Engineer: The target is R-spondin-2, with this sequence: EVVPHNCTLVSVSVGWLDYCSSCVRCSGDNGCSTCQKKLFLLIWREGIRQYGACVHSCPPGYFGVRGQEVNRCTKCKTSYCETCFSKDFCMRCKEGFYLFKGKCLISCPEGTAPDQQQRECFEEWGVSLWSEWSRCSRKRQTCGYKWGTESRTRQVMKAPVEEKLPCPVLTESRKCRMKKRCPG

The starting minibinder is: RRRERERQYRDLYEYFREQMERLREMAREVGGDEEGLEEIRREVERNKRQKKDVVEFLDEKEKEERRQ

Here is the predicted structure of the unmutated complex.
């Protein structure tokens, strides 16, 4: 920690030279107005005064825009967004919301499920309805035994891009009661 | 405008390049910890999916602007 030594008692509550760090044009009244190349100019208001500072990465609620001459932090406009790529495309949502294709939703669309840790919707495996149960059979006969086996299948209709869940069961078998006596 | 769209694509590539560099650094810090490496692999895949989503968003915006 460095204590200022009698030169100027400028706003020490914000830290010495924070507003002017890496700044090309700075003033005591409004902080930075022009940053060094590769840094982003962050502008905000406190009351009636506008302030500027230079940052390496924009804070939550802002995204960086790289211009020809100057880089600037610009506010996100997407509701419930913590971090955005652009004003209308979100990359990470606030707590309680889930990211889906650049938007923050309170609940995920059909075919997707919420991932609370990542705050995003992930695609689920899409499967068909189960087929009807096969005829109860044993040793390729549908009669002549007390018990047999019946099975049913379903197909994958949609596979997720990311493998967050294992492939669902596609075949199911169970014991079933057969006609004990064959016709005829 | 054409200039704004070019800027957005440049910002897209720079953003994801920075994310990939951060993930590489994390992988070096984890070393040989297989659980840590697997978590980072998942983040890489998530990062690729997000990049694809943003590219699709920008492509749709460009097509919309050309129609007008």
């Amino acid at each position: 920690e460095v204590v200022p030594h009698n030169c100027t008692l400028v706003s020490v509550s914000v830290g010495w030279l924070d507003y002017c760090s890496s700044c090309v044009r700075c003033s005591g009244d409004n902080g930075c107005s022009t940053c060094q190349k590769k840094l982003f100019l962050l502008i905000w208001r406190e009351g009636i005064r506008q302030y500027g500072a230079c940052v390496h990465s924009c804070p939550p609620g802002y995204f960086g825009v790289r211009g020809q001459e100057v880089n600037r932090c610009t506010k996100c406009k997407t509701s419930y967004c913590e971090t955005c790529f652009s004003k209308d495309f979100c990359m990470r949502c606030k707590e309680g919301f889930y990211l889906f294709k650049g938007k923050c939703l309170i609940s995920c669309p059909e075919g997707t499920a919420p991932d609370q840790q990542q705050r995003e919707c992930f695609e689920e495996w899409g499967v068909s309805l189960w087929s009807e149960w096969s005829r109860c059979s044993r040793k390729r006969q549908t009669c002549g035994y007390k018990w047999g086996t019946e099975s049913r299948t379903r197909q994958v209709m949609k596979a997720p891009v990311e493998e967050k869940l294992p492939c669902p069961v596609l075949t199911e078998s169970r014991k079933c009661r057969m006609k004990k006596r064959c016709p005829g | 405008r054409r200039r704004e769209r070019e800027r957005q694509y440049r910002d897209l590539y720079e953003y994801f390049r920075e994310q990939m560099e951060r993930l590489r650094e994390m992988a070096r810090e984890v070393g040989g910890d297989e659980e840590g490496l697997e978590e980072i692999r998942r983040e890489v895949e998530r990062n690729k999916r997000q990049k694809k989503d943003v590219v699709e968003f920008l492509d749709e915006k460009e097509k919309e602007e050309r129609r007008q």

Analyst: All structures and binding effects here are model predictions, not experimental measurements.

Engineer: The first step is V54S+L58E, in the binder's second helix. V54 rests against the target's F85, F89 and M91, while L58 only grazes F85. What happens?

Analyst: The pair is computed to be unfavorable, so the starting design remains the parent sequence. No reliable binding pose emerges. Polar side chains probably suit this hydrophobic patch poorly, though either edit could be responsible.

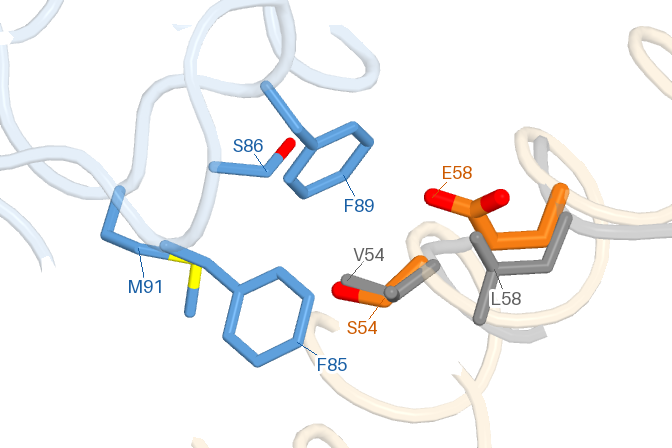
V54S+L58E near target F85, F89 and M91, with old side chains in gray, new ones in orange and target residues in blue. Throughout, dashed lines are the polar contacts of just the one model drawn; the discussion ignores those that don't recur across predictions.

Engineer: What about F57L? That second-helix phenylalanine lies against the target's D88 and F89.

Analyst: It brings a large predicted loss and is dropped. The model cannot place the binder with confidence. Leucine is hydrophobic too, but it may lack the broad, flat face needed against the target's F89 ring.

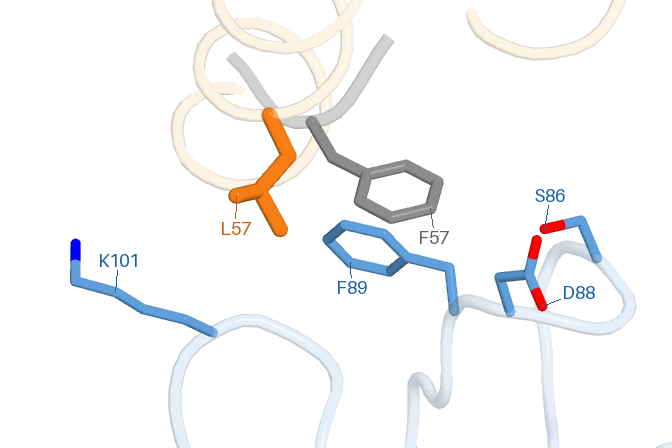
F57L beside target D88 and F89.

Engineer: And V54L, replacing the valine on the target's F85, F89 and M91?

Analyst: This variant is predicted to bind more tightly and becomes the parent sequence. L54 contacts both phenylalanines, though not M91, and its longer side chain plausibly fills the space better. Elsewhere, binder R7 gains a hydrogen bond to the backbone of target R66, and binder D53 meets target K101.

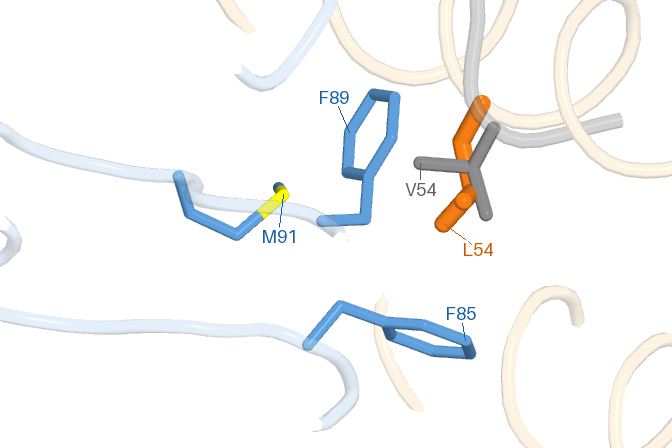
V54L with target F85, F89 and M91.

Engineer: Next is R46Q+F57L. R46, in the second helix, hydrogen-bonds to the target's Q118 and M91 backbone, forms a salt bridge with E120 and sits near the like-charged R92. F57 covers target D88 and F89.

Analyst: The combination is predicted to be severely damaging and is discarded. It yields no dependable pose. Since F57L was already very costly alone, this says little about glutamine at 46.

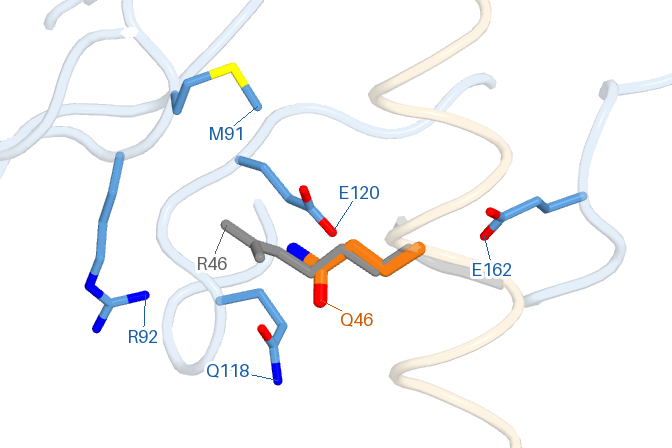
R46Q, laid onto the parent sequence's pose, near target M91, R92, Q118 and E120.

Engineer: How about R49Y+L54A? Binder R49 forms salt bridges with the target's E120 and E162, close to K164, and L54 sits on target F85 and F89.

Analyst: That is expected to be a weaker binder, so neither edit stays. Y49 lies against target E162 and K164 but cannot form salt bridges. A54 reaches only F89, with binder L58 now touching F85. Lost charge pairing and lost hydrophobic bulk could both contribute.

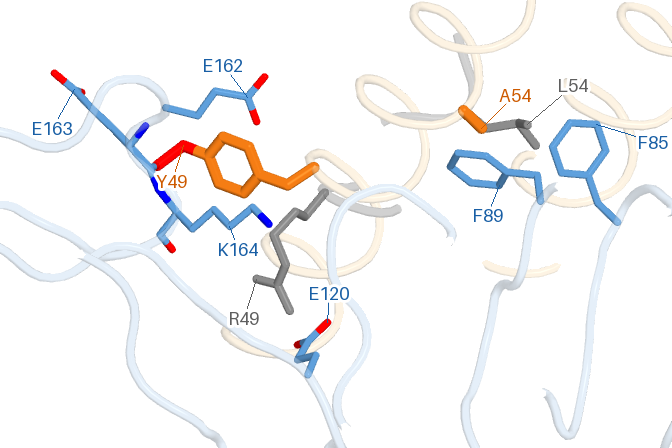
R49Y+L54A among target F85, F89, E120, E162 and K164.

Engineer: Consider Q50F+F57L. Q50, in the second helix, rests on target M91 and hydrogen-bonds to its backbone. F57 again starts on target D88 and F89.

Analyst: The result is a predicted loss, and the parent sequence stands. F50 contacts the target's M91 and L99, while L57 keeps D88 and F89. The setback is milder than in the earlier F57L variants, so F50 may partly compensate, but this step does not isolate it.

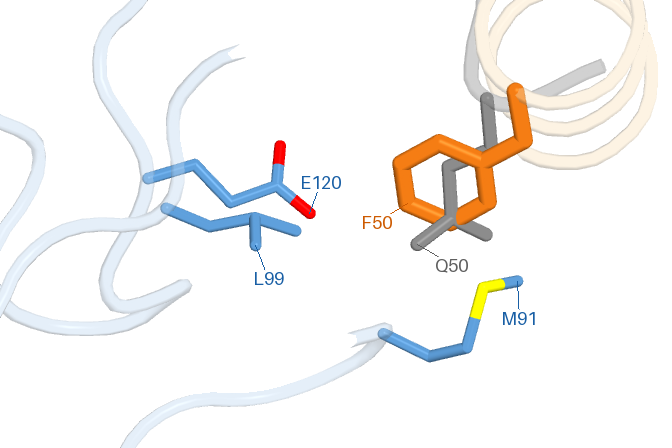
Q50F near target M91 and L99.

Engineer: In the first helix, Q8 only brushes the target's F85 and S86. What does Q8M do?

Analyst: It is predicted to be tolerated, with no real change, and is not kept. Methionine brushes the same residues, probably too lightly for its hydrophobicity to matter.

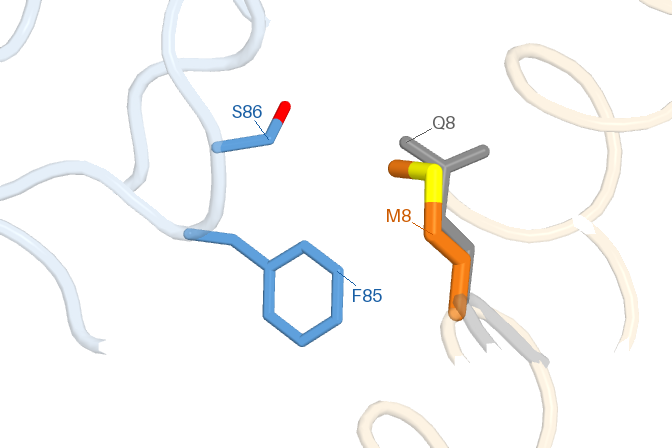
Q8M beside target F85 and S86.

Engineer: Now R7Q+E45G, with an edit in each helix. R7 hydrogen-bonds to the backbone of target R66, and E45 lies near target E162, which shares its charge.

Analyst: Together they are computed to be favorable, and both enter the parent sequence. Q7 rests against R66, and binder D11 regains the salt bridge it made with R66 in the starting design. G45 hardly meets E162. Each edit removes a charge near a like charge on the target, so reduced repulsion is a plausible reason, though their shares are unknown.

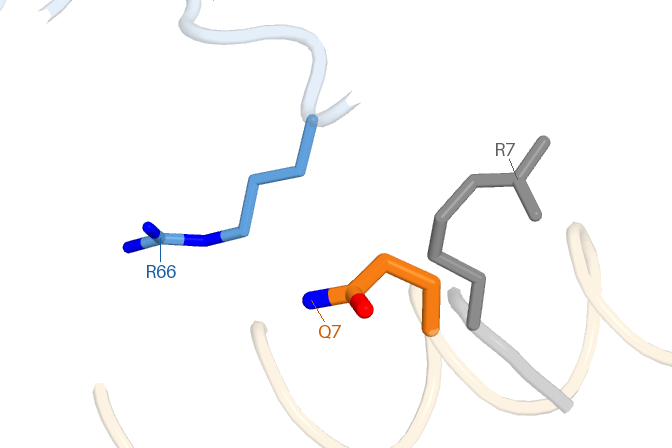
R7Q next to target R66.

Engineer: What of D53S? This second-helix aspartate lies against target K101.

Analyst: Predicted binding is about the same, so D53 stays. Serine makes only glancing contact with the target's F89, K101 and G102. Binder R49 also trades its salt bridge with target E162 for a hydrogen bond to Q118. The aspartate seems dispensable.

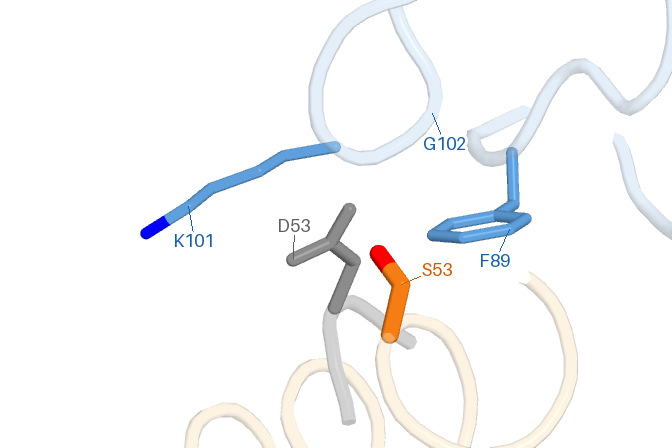
D53S near target F89, K101 and G102.

Engineer: Then R46F, where the arginine lies along target E120 in a salt bridge?

Analyst: The swap is computed to be neutral and is not adopted. The ring settles against the target's L99, Q118 and E120. Binder R42 and R49 gain hydrogen bonds to Q118, and binder E43 pairs with target R92. These contacts may offset the missing salt bridge.

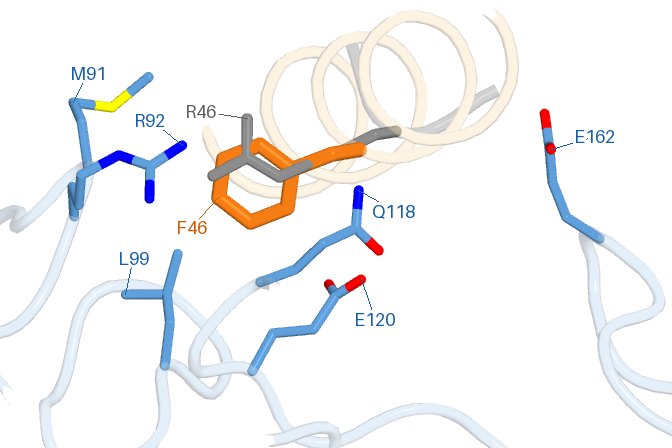
R46F among target L99, Q118 and E120.

Engineer: How does Q50V fare? The glutamine touches target M91 and hydrogen-bonds to its backbone.

Analyst: It gives a predicted gain and joins the parent sequence. Valine keeps the M91 contact without the hydrogen bond, suggesting that a nonpolar group suits the methionine better. Neighbors shift too: binder R42 engages target Q118, binder E43 forms a salt bridge with target R92, and binder R46 leaves target E120.

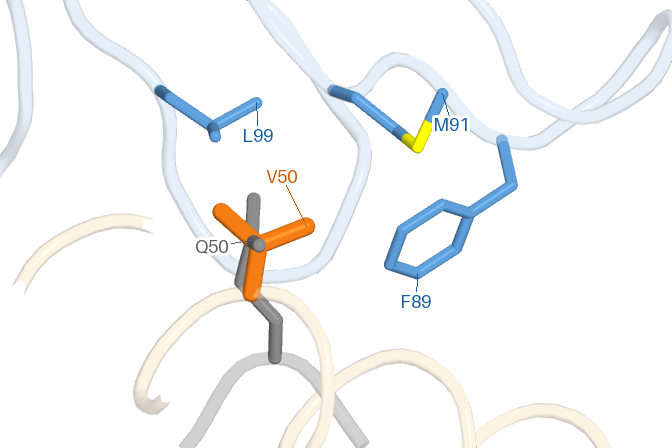
Q50V with target F89, M91 and L99.

Engineer: With V50 in place, D53 touches the target's F89 as well as K101. What does D53S do here?

Analyst: Again it is predicted to be tolerated without benefit, and the parent sequence is unchanged. S53 skims the target's F89, K101 and G102, and binder R42 loses its backbone hydrogen bond to target Q118. These contacts apparently contribute little.

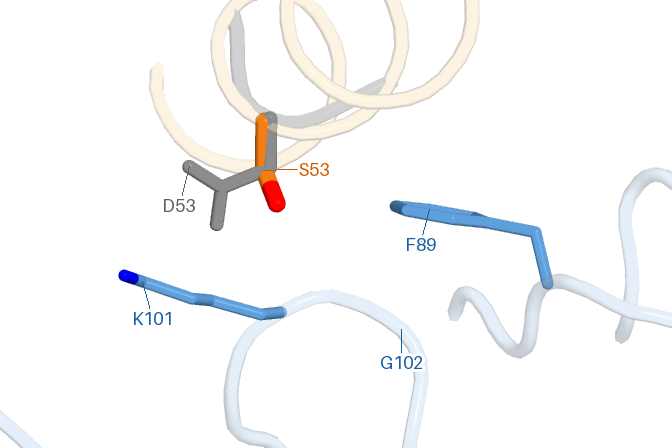
D53S beside target F89, K101 and G102.

Engineer: Take R46Q+R49P. R46 now lies against target R92 and hydrogen-bonds to the backbone at M91 and Q118. R49 hydrogen-bonds to target Q118 and forms salt bridges with E120 and E162.

Analyst: This design is expected to be a far weaker binder and is set aside. Its placement on the target is uncertain. Proline removes the charge and probably disrupts the helix, since it lacks a backbone amide hydrogen. The part played by R46Q cannot be separated.

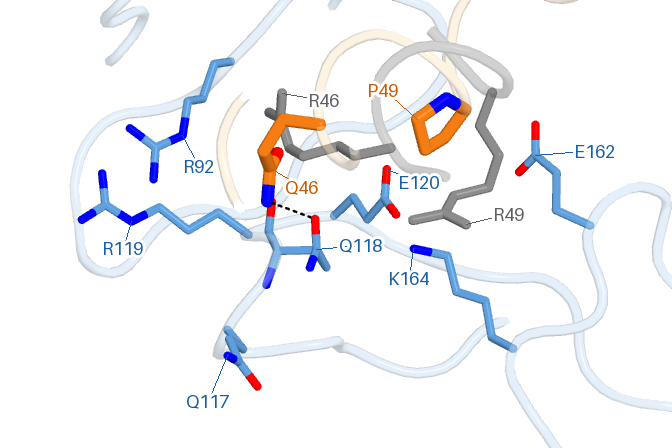
R46Q+R49P near target R92, Q118, E120 and E162.

Engineer: K52, in the second helix, has no lasting contact with the target. What about K52R?

Analyst: There is no appreciable predicted gain or loss, so lysine remains. Arginine reaches target V161, but that contact is probably too peripheral to help.

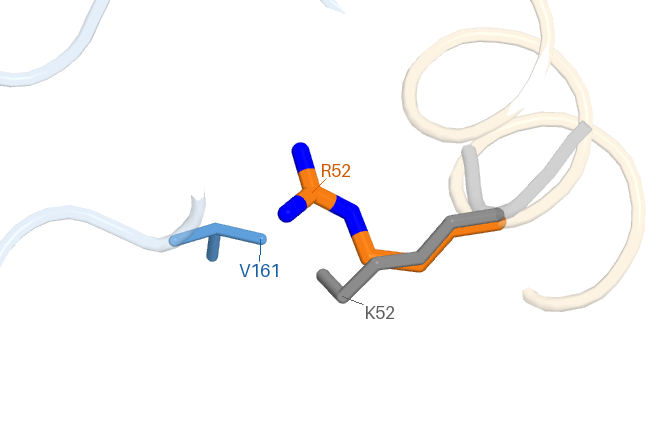
K52R beside target V161.

Engineer: And Q8M+Y15H, both in the first helix? Q8 grazes target F85, and Y15 rests on target M91.

Analyst: The pair is computed to make little difference and is not carried forward. M8 still only grazes F85, and H15 retains the M91 contact, so a smaller ring appears adequate there.

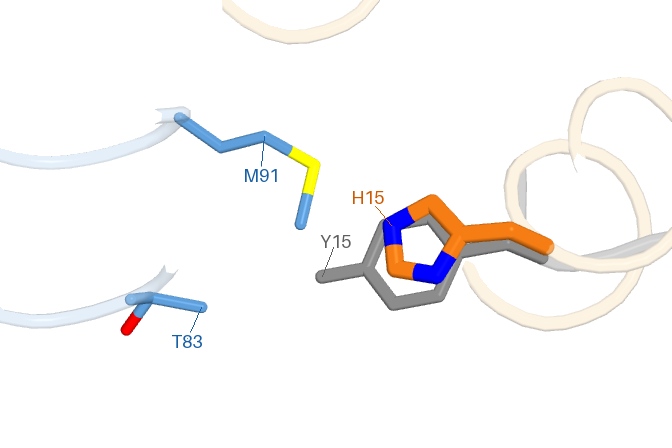
Y15H near target T83 and M91.

Engineer: What about Q8M+R46F? Q8 is at the fringe of target F85, while R46 lies against target R92 and bonds to the backbone at M91 and Q118.

Analyst: Predicted binding holds level, and neither edit is retained. M8 stays at the fringe, while F46 spreads across the target's R92, L99, Q118 and E120. That packing, and the removal of a positive charge beside R92, may balance the lost hydrogen bonds.

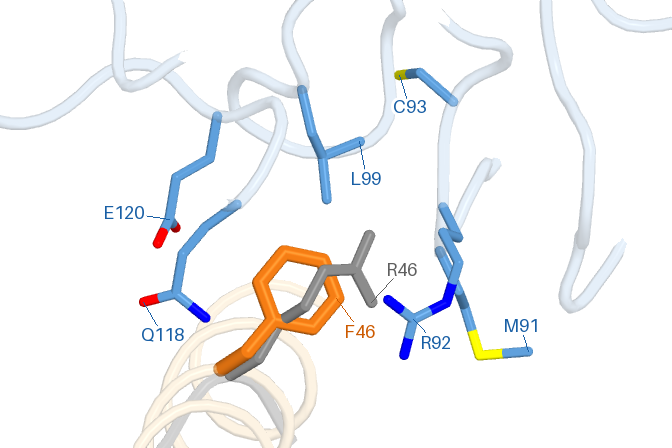
R46F among target R92, L99, Q118 and E120.

Engineer: Suppose R46F+D53S instead. R46 starts with those same target contacts, and D53 touches target F89 and K101.

Analyst: This too is predicted to be tolerated, no better or worse, and the parent sequence stays. F46 contacts the target's R92, L99 and E120, while S53 scarcely reaches F89, K101 and G102. Each edit was neutral alone, and combining them reveals no hidden benefit.

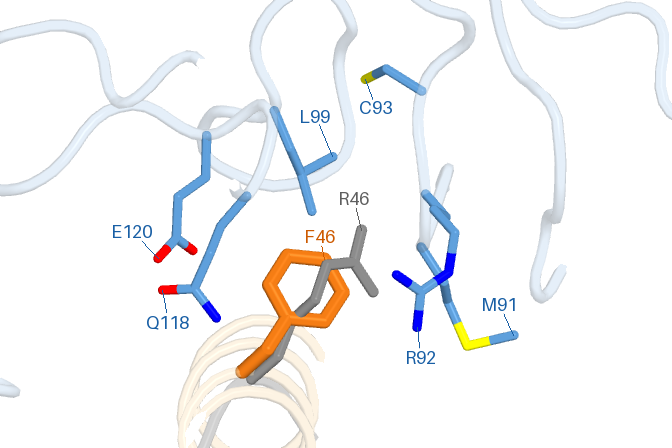
R46F with target R92, L99 and E120.

Engineer: Next, Q7E+L54N. Q7 rests against target R66, and L54 against target F85 and F89.

Analyst: The variant is predicted to bind much more weakly and is rejected. Both new residues keep those partners, although binder R42 loses its packing against target Q118, so contacts alone explain little. Glutamate should be compatible with arginine, which makes a polar amide against aromatic rings the likelier problem. Neither edit is tested alone, however.

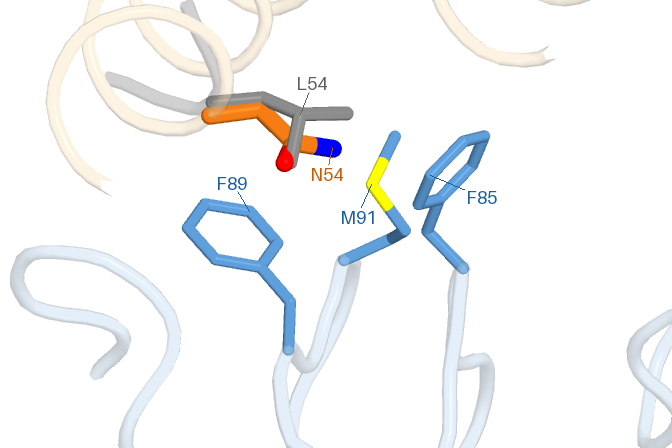
L54N with target F85, F89 and M91.

Engineer: Which design comes out best overall?

Analyst: The one carrying R7Q+E45G+Q50V+V54L. It has a confidently modelled interface and is expected to be a much stronger binder than the starting design. Its sequence is: RRREREQQYRDLYEYFREQMERLREMAREVGGDEEGLEEIRREVGRNKRVKKDLVEFLDEKEKEERRQ

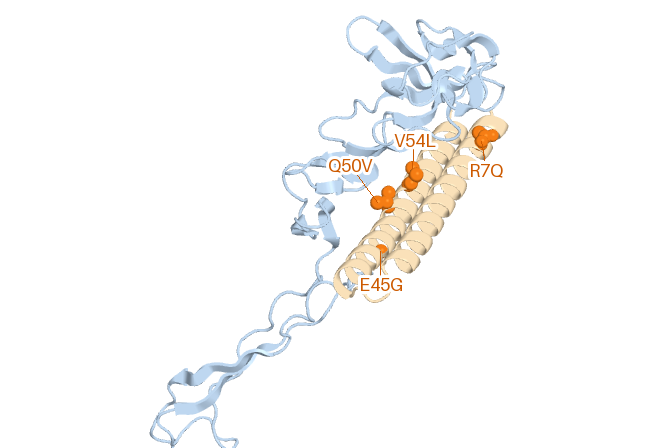
The final complex, with the target in pale blue, the binder in pale orange and side chains that differ from the start as orange spheres.

Engineer: What does this target want from a binder?

Analyst: The predictions favor hydrophobic coverage of the target's F85, F89 and M91. On the binder, that means an aromatic ring at 57, leucine at 54 and a nonpolar residue such as valine at 50, with L12 and Y15 adding contacts from the first helix.

Around that patch, they favor complementary charges: binder D11 with target R66, E43 with R92, K61 with D88, and R49 with E120 and E162. Of these, only R49 is edited, always alongside another change, so their individual worth is uncertain. Uncharged residues at binder positions 7 and 45 are favored as a pair. Position 46 accepts arginine or phenylalanine, and the edits at 8, 15, 52 and 53 matter little.

The predictions argue against replacing F57 with leucine and, on evidence from combined edits, against a small or polar residue at 54 or proline within the helix at 49.